This site on a bacterial enoyl-CoA hydratase/isomerase family protein mixes hydrophobic side chains with acidic and basic ones, mostly on loops. A binder must cover the greasy surface without stranding the neighboring charges. All structures and changes in binding described here are predicted, not measured.

Target: MPEPDLSSPAFFVLESDGPVTTLTFNRPERRNGLNSAVLGELEELLGRIRDDRRTRALILTGSGPAFCAGAEPAAVAERAGQGDMSGGRGGPRVIGRVFDILAHLDVMTVAAVNGHAVGGGWSLALAADYCLAVPDAEFWVPEVDLGVPFRGLPSFALTHRLGPWLTKEAVILCRRFGADELRQLGVVNQVVDPDQLMVEARRIAQKYAAQPAKAANATKRDVNAVVYGPRHY

Starting nanobody: EVQLVESGGGVVQPGGSLRLSCVASRITVSDSWMAWYRQTPGNQRDWLATIWDGGALNYADSVKGRFTVSRDNAKNTVYLQMNSLRPEDTALYYCRDVWNNYWGQGTLVTVSS

Predicted structure:
């Protein structure tokens, strides 16, 4: 198969090394925050990765001091005003659609959490099949503190790992979690020093890429059916 | 350590106006999510307004149209302009750095005739 036609994405760096593709958030001056344009490009890039079929494992990581700070204020204000706010009208939100695509991708995924993962940013890490984090990373959902509900599939993923009471503490009381605590709770697979994060992420991604793809993907779908409900199968 | 110091509270008649200030140290307000809250006696702290790192604004329905949040980056200060004040706006008002999770000590606003 020909090499994928890699363009210069506006908000991401996309790099391939054999069967492993690394997708890096590239808005470090905004803590890799999410807006409609960023999420649209991410959706497009995930579609290209799925369709080119050369990628067997995907690493998602951030540039700079944060992994991803979640939805930007413009997207939040728009939803609160007339748009796609939680209690109102409209179809699936863009971040919910991106979460669904990432979680159900027929490519094994590794979140390499290089810094704080917040709101929608934590959601994207939760959508991955494996999570590595640096020791100083914190994870939290600030939405309720800011007058905005936190909805949808990321809460399902958290509830399966934390149970409903600790999940309510996380997403309603906006509790911050450290990387070591989340490892003990089963949300993070490994905590690794910053200089080893990408080395270990690539090692795990290569182990996934070495597995027979059809069997691995079918097994992932069965695990996901338990986590996200029966709609998908 | 981060410090947030609110000021500008006081006693005002119904229909009056006040401007609250929140001066920050050890952080840059334009790099954080800055928010205003209030707490009345015997109640939980209520979110009022946020000014985000990019300058976007979000308001609680209870204050939309009456309160305006703004920022002066040169003074590293966030403001809450409160107009058309009502007796139910009487509260202790707090500034918060949401990203770094720091609170100010609060400034008291009393709206009474």
């Amino acid at each position: 198969m020909p090499e994928p036609d890699l363009s210069s994405p506006a908000f991401f760096v996309l790099e391939s090394d054999g069967p492993v593709t690394t997708l890096t958030f590239n808005r470090p001056e905004r803590r890799n925050g999410l807006n409609s344009a960023v999420l649209g490009e991410l959706e497009e890039l995930l579609g290209r990765i799925r369709d080119d079929r050369r990628t067997r494992a995907l690493i998602l990581t951030g540039s700079g001091p944060a992994f991803c700070a979640g939805a930007e204020p413009a997207a939040v204000a728009e939803r609160a005003g007339q748009g796609d706010m939680s209690g109102g009208r409209g179809g699936p939100r863009v971040i919910g659609r991106v979460f669904d695509i990432l979680a159900h991708l027929d490519v094994m995924t590794v979140a390499a959490v290089n810094g704080h993962a917040v709101g929608g940013g934590w959601s994207l890490a939760l959508a991955a099949d494996y999570c590595l984090a640096v020791p100083d990373a914190e994870f939290w959902v600030p939405e309720v503190d800011l007058g905005v509900p936190f909805r949808g599939l990321p809460s399902f993923a958290l509830t399966h790992r934390l149970g409903p009471w600790l999940t309510k503490e996380a997403v309603i009381l906006c509790r911050r979690f450290g990387a070591d605590e989340l490892r003990q709770l089963g949300v993070v697979n490994q905590v690794v020093d910053p200089d080893q994060l990408m080395v270990e992420a690539r090692r795990i991604a290569q182990k996934y890429a070495a597995q027979p793809a059809k069997a691995a993907n079918a097994t992932k779908r069965d695990v996901n059916a338990v986590v996200y409900g029966p709609r998908h199968y | 350590e981060v410090q947030l110091v609110e000021s500008g509270g006081g006693v005002v008649q119904p229909g009056g106006s006040l401007r609250l200030s929140c001066v920050a140290s050890r952080i840059t307000v334009s790099d954080s999510w800055m928010a205003w809250y209030r707490q009345t006696p015997g109640n939980q702290r209520d979110w009022l307004a946020t000014i985000w790192d990019g300058g976007a604004l979000n308001y609680a329905d209870s204050v939309k149209g009456r309160f305006t949040v703004s920022r002066d980056n040169a003074k590293n200060t966030v403001y809450l302009q409160m107009n058309s004040l009502r007796p139910e706006d009487t509260a202790l008002y707090y500034c918060r750095d949401v990203w770094n999770n720091y609170w100010g000590q609060g400034t008291l606003v009393t709206v009474s005739s």

Numbering is sequential along each chain, not by an antibody scheme. Each design mutates the template, the best binder so far.

## Design 1

W52V shrinks a CDR2 ring lying against target P73 and L146, while R96N removes CDR3's salt bridge to target D145. Together they strongly disfavor predicted binding. No reliable pose emerges, and either lost packing or lost charge could be responsible.

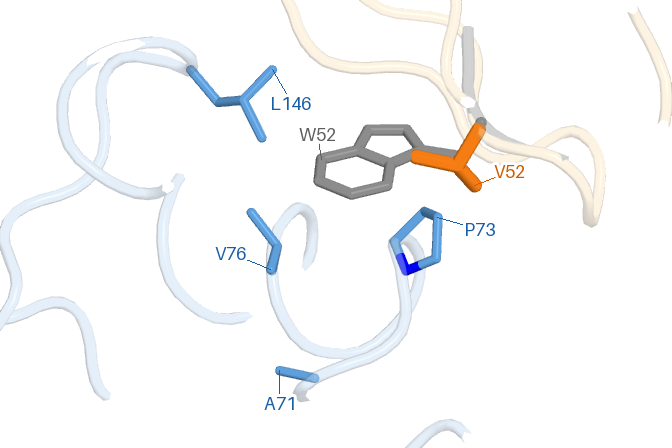
W52V overlaid on the template's pose near target P73 and L146, with old side chains gray, new ones orange and target residues blue. Dashes in these pictures mark polar contacts in a single prediction; the discussion ignores those that don't recur across predictions.

## Design 2

D53Y and N100S replace residues that graze target R30 and R31, and R176, respectively. This binder is expected to bind far less avidly than the template. Its placement is uncertain, and such faint original contacts do not explain the loss.

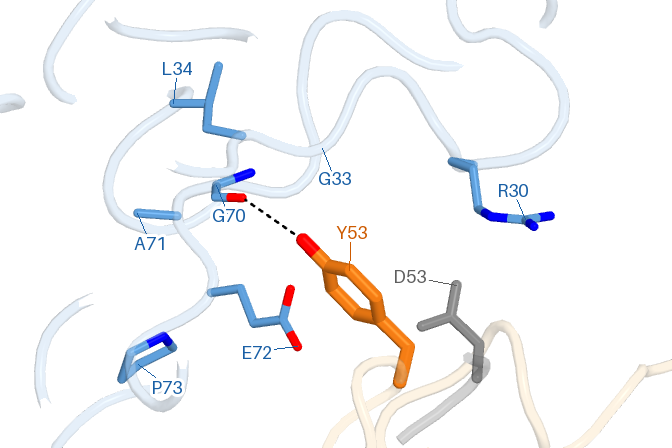
D53Y near target R30, E72 and P73.

## Design 3

T50F enlarges a residue brushing target L146, and R96I removes the partner of target D145. The pair is likely detrimental to modelled binding. With no dependable pose, crowding and an unpaired acid are both plausible causes.

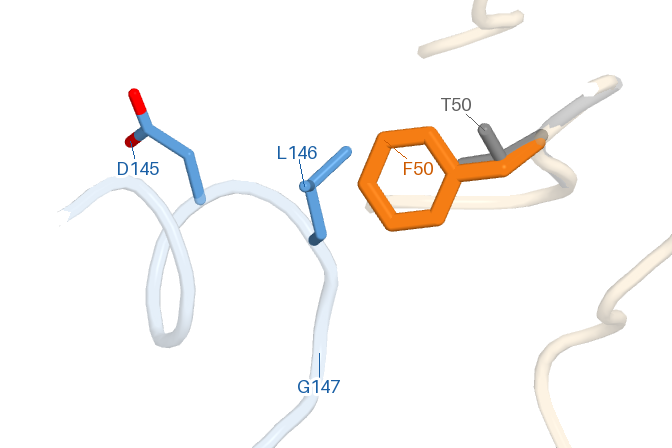
T50F overlaid on the template's pose near target D145, L146 and G147.

## Design 4

D53I, N58K and N100W alter marginal contacts. W99Y replaces a ring that rests on target R31, A69, H116, V118 and W140 and hydrogen-bonds through the backbone to R176. The set seems to diminish predicted affinity sharply. No convincing complex forms; tyrosine may underfill the patch, but the other mutations could matter too.

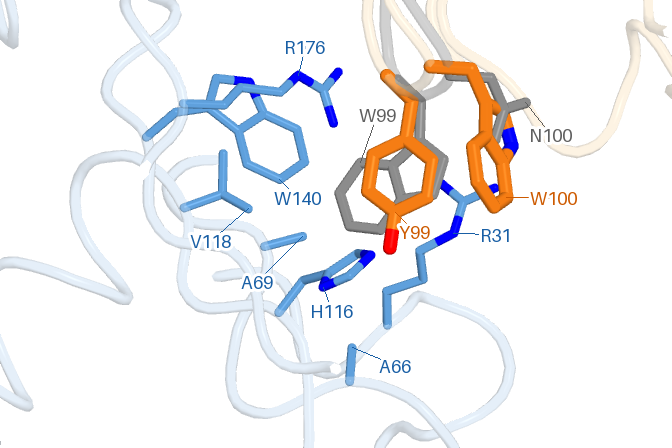
W99Y and N100W overlaid on the template's pose near target H116, W140 and R176.

## Design 5

R96K, V98L, W99M and N101T rework CDR3, which pairs with target D145, covers L146 and the W140 patch, and contacts R176. The binder is predicted to bind about as before, so the template stays.

The pose shifts. K96 keeps the salt bridge, L98 makes only glancing contacts, M99 retains target W140 and the R176 backbone bond, and T101 meets D145. Keeping the charge may help accommodate the rearrangement.

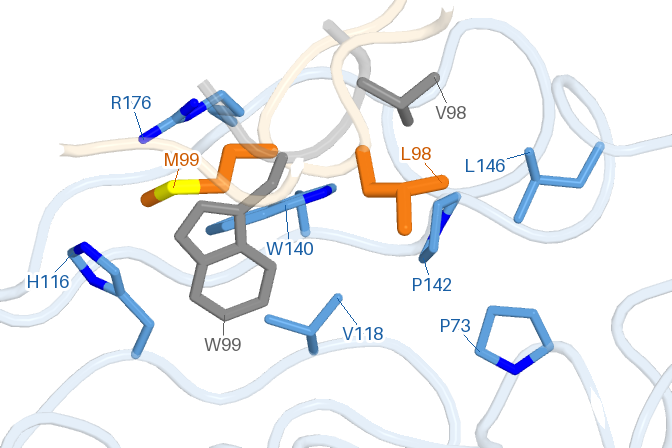
W99M and V98L near target W140, L146 and R176.

## Design 6

W33F shrinks the CDR1 ring on target V118, P142 and L146, and W99F shrinks the one on the W140 patch. G54D and N101D add acids at light contacts with target R30 and R176. Of template and variant, the better predicted binder is the template, by far. The variant cannot be placed confidently, perhaps because the smaller rings bury less surface.

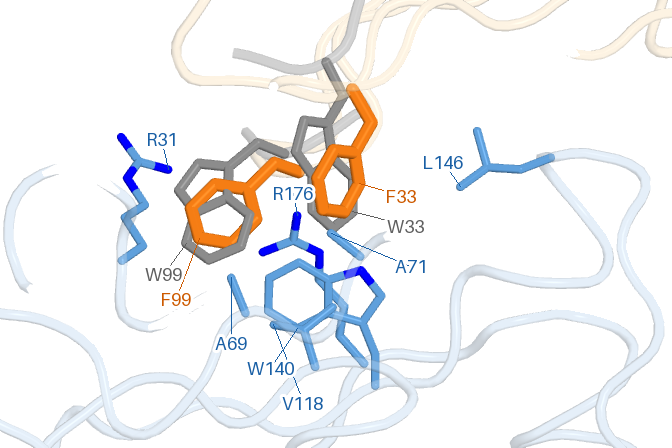
W99F and W33F near target V118, W140 and L146.

## Design 7

W33V, W52K and W99Y replace three tryptophans spanning target P73, L146, V118 and W140, while D53I changes a slight contact with R30 and R31. The combination heavily disfavors modelled binding. It yields no credible pose, plausibly because so much aromatic surface disappears.

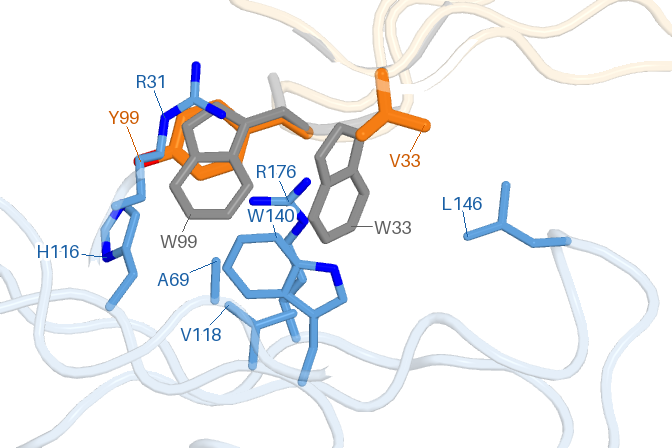
W99Y and W33V overlaid on the template's pose near target V118, W140 and L146.

## Design 8

V29L changes a residue without steady target contact, and D31S one whose backbone bonds to target R31. G54N and A56V enlarge residues grazing target R30 and resting on P73, respectively. This binder is expected to bind more avidly, and becomes the template.

L29 still lacks steady contact, and S31 keeps the backbone bond. N54 brushes target R30, E72 and P73, and V56 stays on P73. Binder T50 now packs against target L146, and W99 reaches A66. A fuller CDR2 may seat better, though no mutation is isolated.

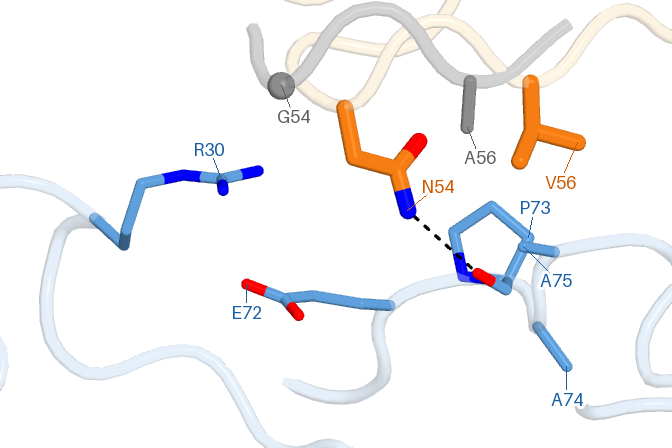
A56V and G54N near target R30, E72 and P73.

## Design 9

N101Q lengthens an amide that now lies against target R176. It is likely very detrimental to computed binding. No trustworthy pose remains, suggesting that one extra methylene upsets the local fit or CDR3's shape.

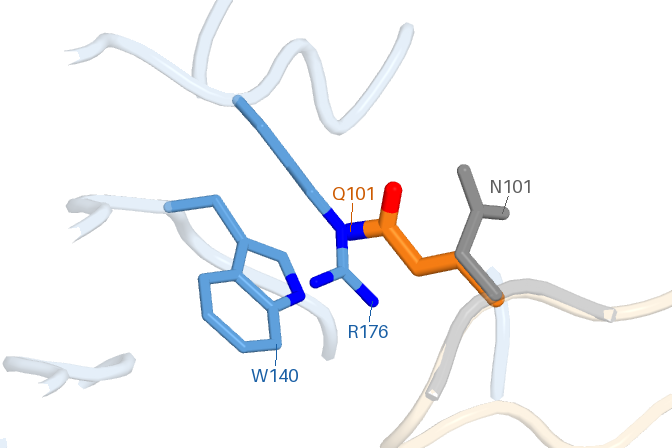
N101Q overlaid on the template's pose near target W140 and R176.

## Design 10

S32T and N100H add bulk at faint contacts with target R31 and R176, respectively. They seem to cut predicted affinity steeply. The pose is unresolved, and the contacts offer no clear explanation.

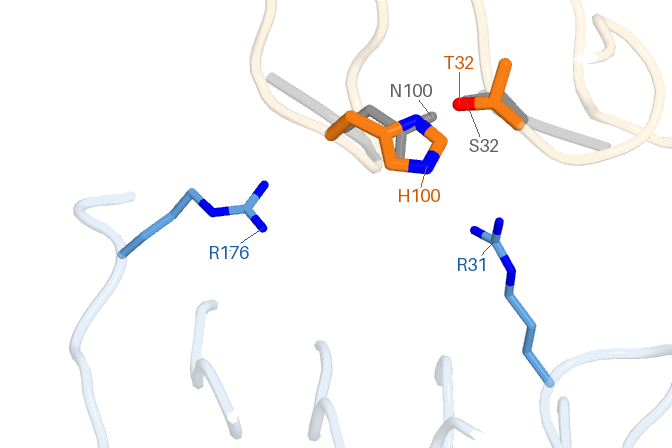
N100H and S32T near target R31 and R176.

## Design 11

D53S removes an acid that, in this template, forms a salt bridge with target R30. The binder is predicted to bind more avidly, and the mutation is kept.

S53 hydrogen-bonds to target R30 and E72, and binder W33, W52 and N54 also gain contacts with E72. Removing a negative charge probably lets that glutamate settle against the binder, outweighing the lost salt bridge.

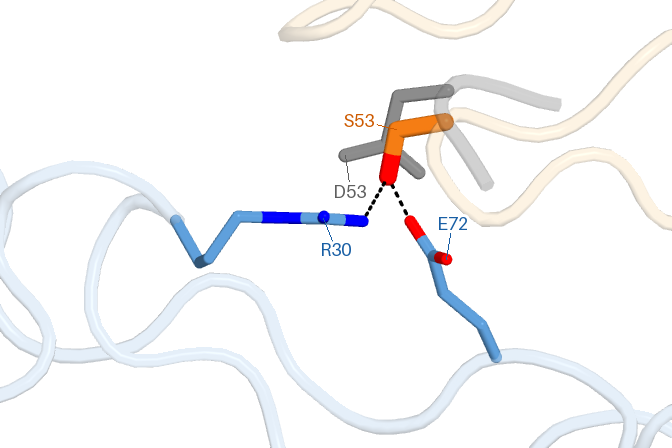
D53S near target R30 and E72.

## Design 12

S31Q and S32Q lengthen residues beside target R31, and N100I changes one skimming R31 and R176. W52L replaces the ring now covering target E72, P73, L146 and V148. The template is much the better predicted binder. The variant has no settled pose; leucine may be too small to span that surface, though the cause is not isolated.

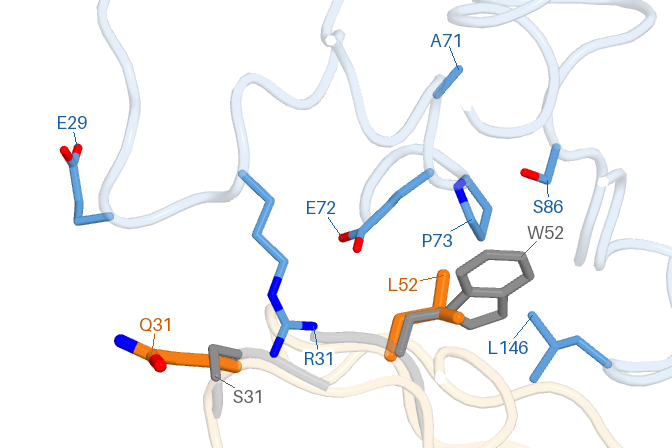
W52L and S31Q overlaid on the template's pose near target R31, P73 and L146.

## Design 13

W52T removes the same ring, while S53N replaces the hydroxyl at the hydrogen-bonding contact with target R30 and E72. They strongly disfavor computed binding. No firm pose appears, and both CDR2's packing and its polar network may suffer.

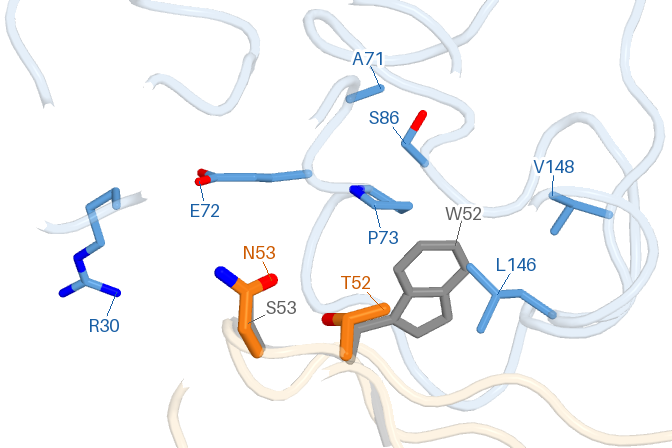
W52T and S53N near target R30, E72, P73 and L146.

## Design 14

S31D restores the original acid where the backbone bonds to target R31, and S53T adds a methyl beside target R30 and E72. This binder is expected to bind more avidly than the template, and replaces it.

D31 keeps the backbone bond. T53 gives up target R30 but packs against E72 and bonds to it through both side chain and backbone. That fit may explain the gain, though D31's charge near target arginines could contribute.

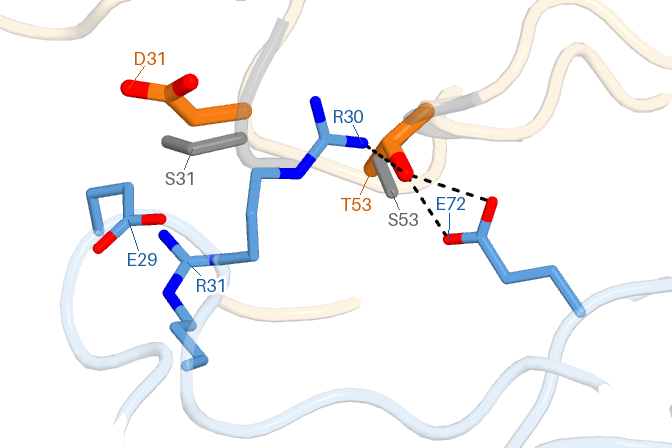
S53T and S31D near target R30, R31 and E72.

## Design 15

L29V reverts a residue with no steady contact, T53D returns an acid beside target E72, and V56A trims the contact with P73 and A75. W99F shrinks the ring on the W140 patch. The set is likely highly detrimental to modelled binding. Its pose is indeterminate; repulsion from target E72 and thinner packing are both possible reasons.

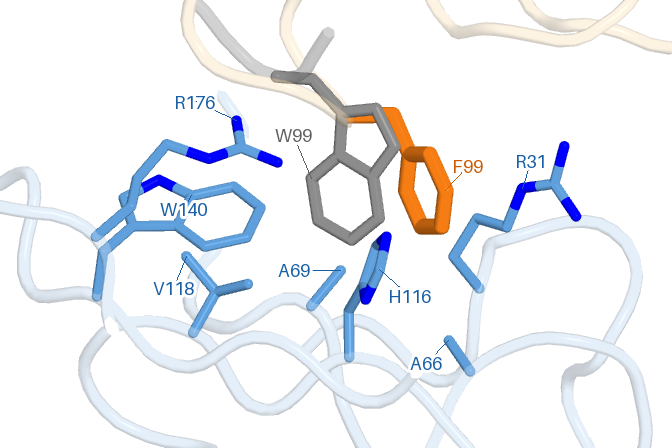
W99F near target H116, V118 and W140.

## Design 16

N54H replaces a residue that packs on target E72 and hydrogen-bonds to E72 and the P73 backbone. It seems to diminish predicted affinity greatly. No reliable complex results, perhaps because the bulkier imidazole cannot reproduce the amide's fit.

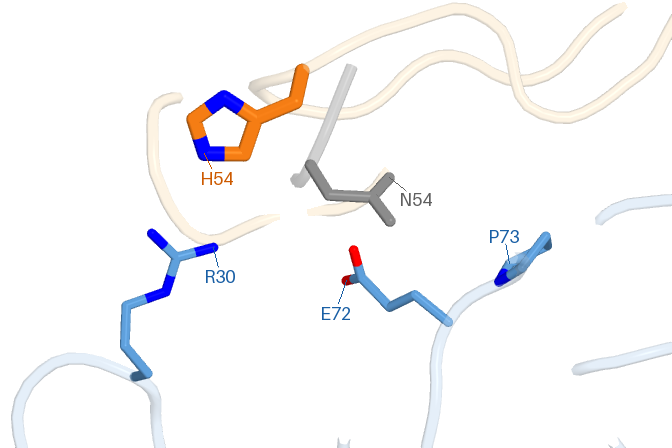
N54H overlaid on the template's pose near target R30, E72 and P73.

## What the predictions favor

Design 14 is the best overall, carrying V29L, D53T, G54N and A56V relative to the start. It is predicted to bind far better than the starting nanobody, with moderate confidence in its interface.

Final sequence: EVQLVESGGGVVQPGGSLRLSCVASRITLSDSWMAWYRQTPGNQRDWLATIWTNGVLNYADSVKGRFTVSRDNAKNTVYLQMNSLRPEDTALYYCRDVWNNYWGQGTLVTVSS

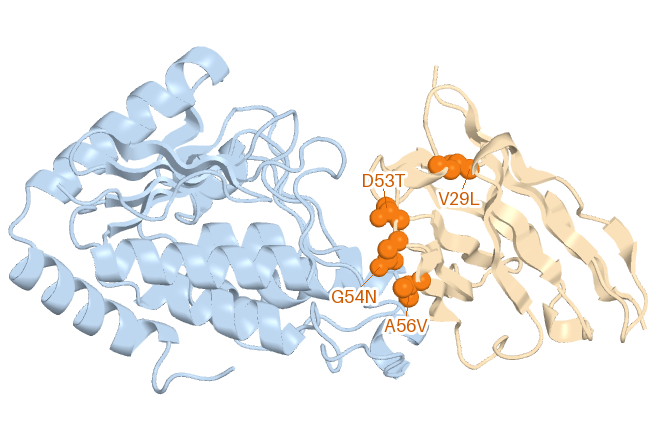
The final complex, with the target pale blue, the binder pale orange and side chains that differ from the start as orange spheres.

The predictions favor broad aromatic coverage. Binder W33, W47 and W52 surround target L146, helped by T50 and V98, while W99 covers the H116, V118 and W140 patch. No tryptophan is mutated alone, and M99 is tolerated in a rearranged complex, so their individual importance remains an inference.

Target D145 appears to want a positive partner at binder position 96, alongside the Y37 hydrogen bond to its backbone. Binder positions 31, 98 and 99 hold target R31 and R176 through backbone bonds. The target's E72–A75 loop favors compact, neutral CDR2 residues: a hydroxyl at 53, asparagine at 54 and valine at 56.

The changes to avoid are an acid at 53, histidine at 54 and glutamine at 101, and, less certainly, neutralizing 96 or shrinking the tryptophans.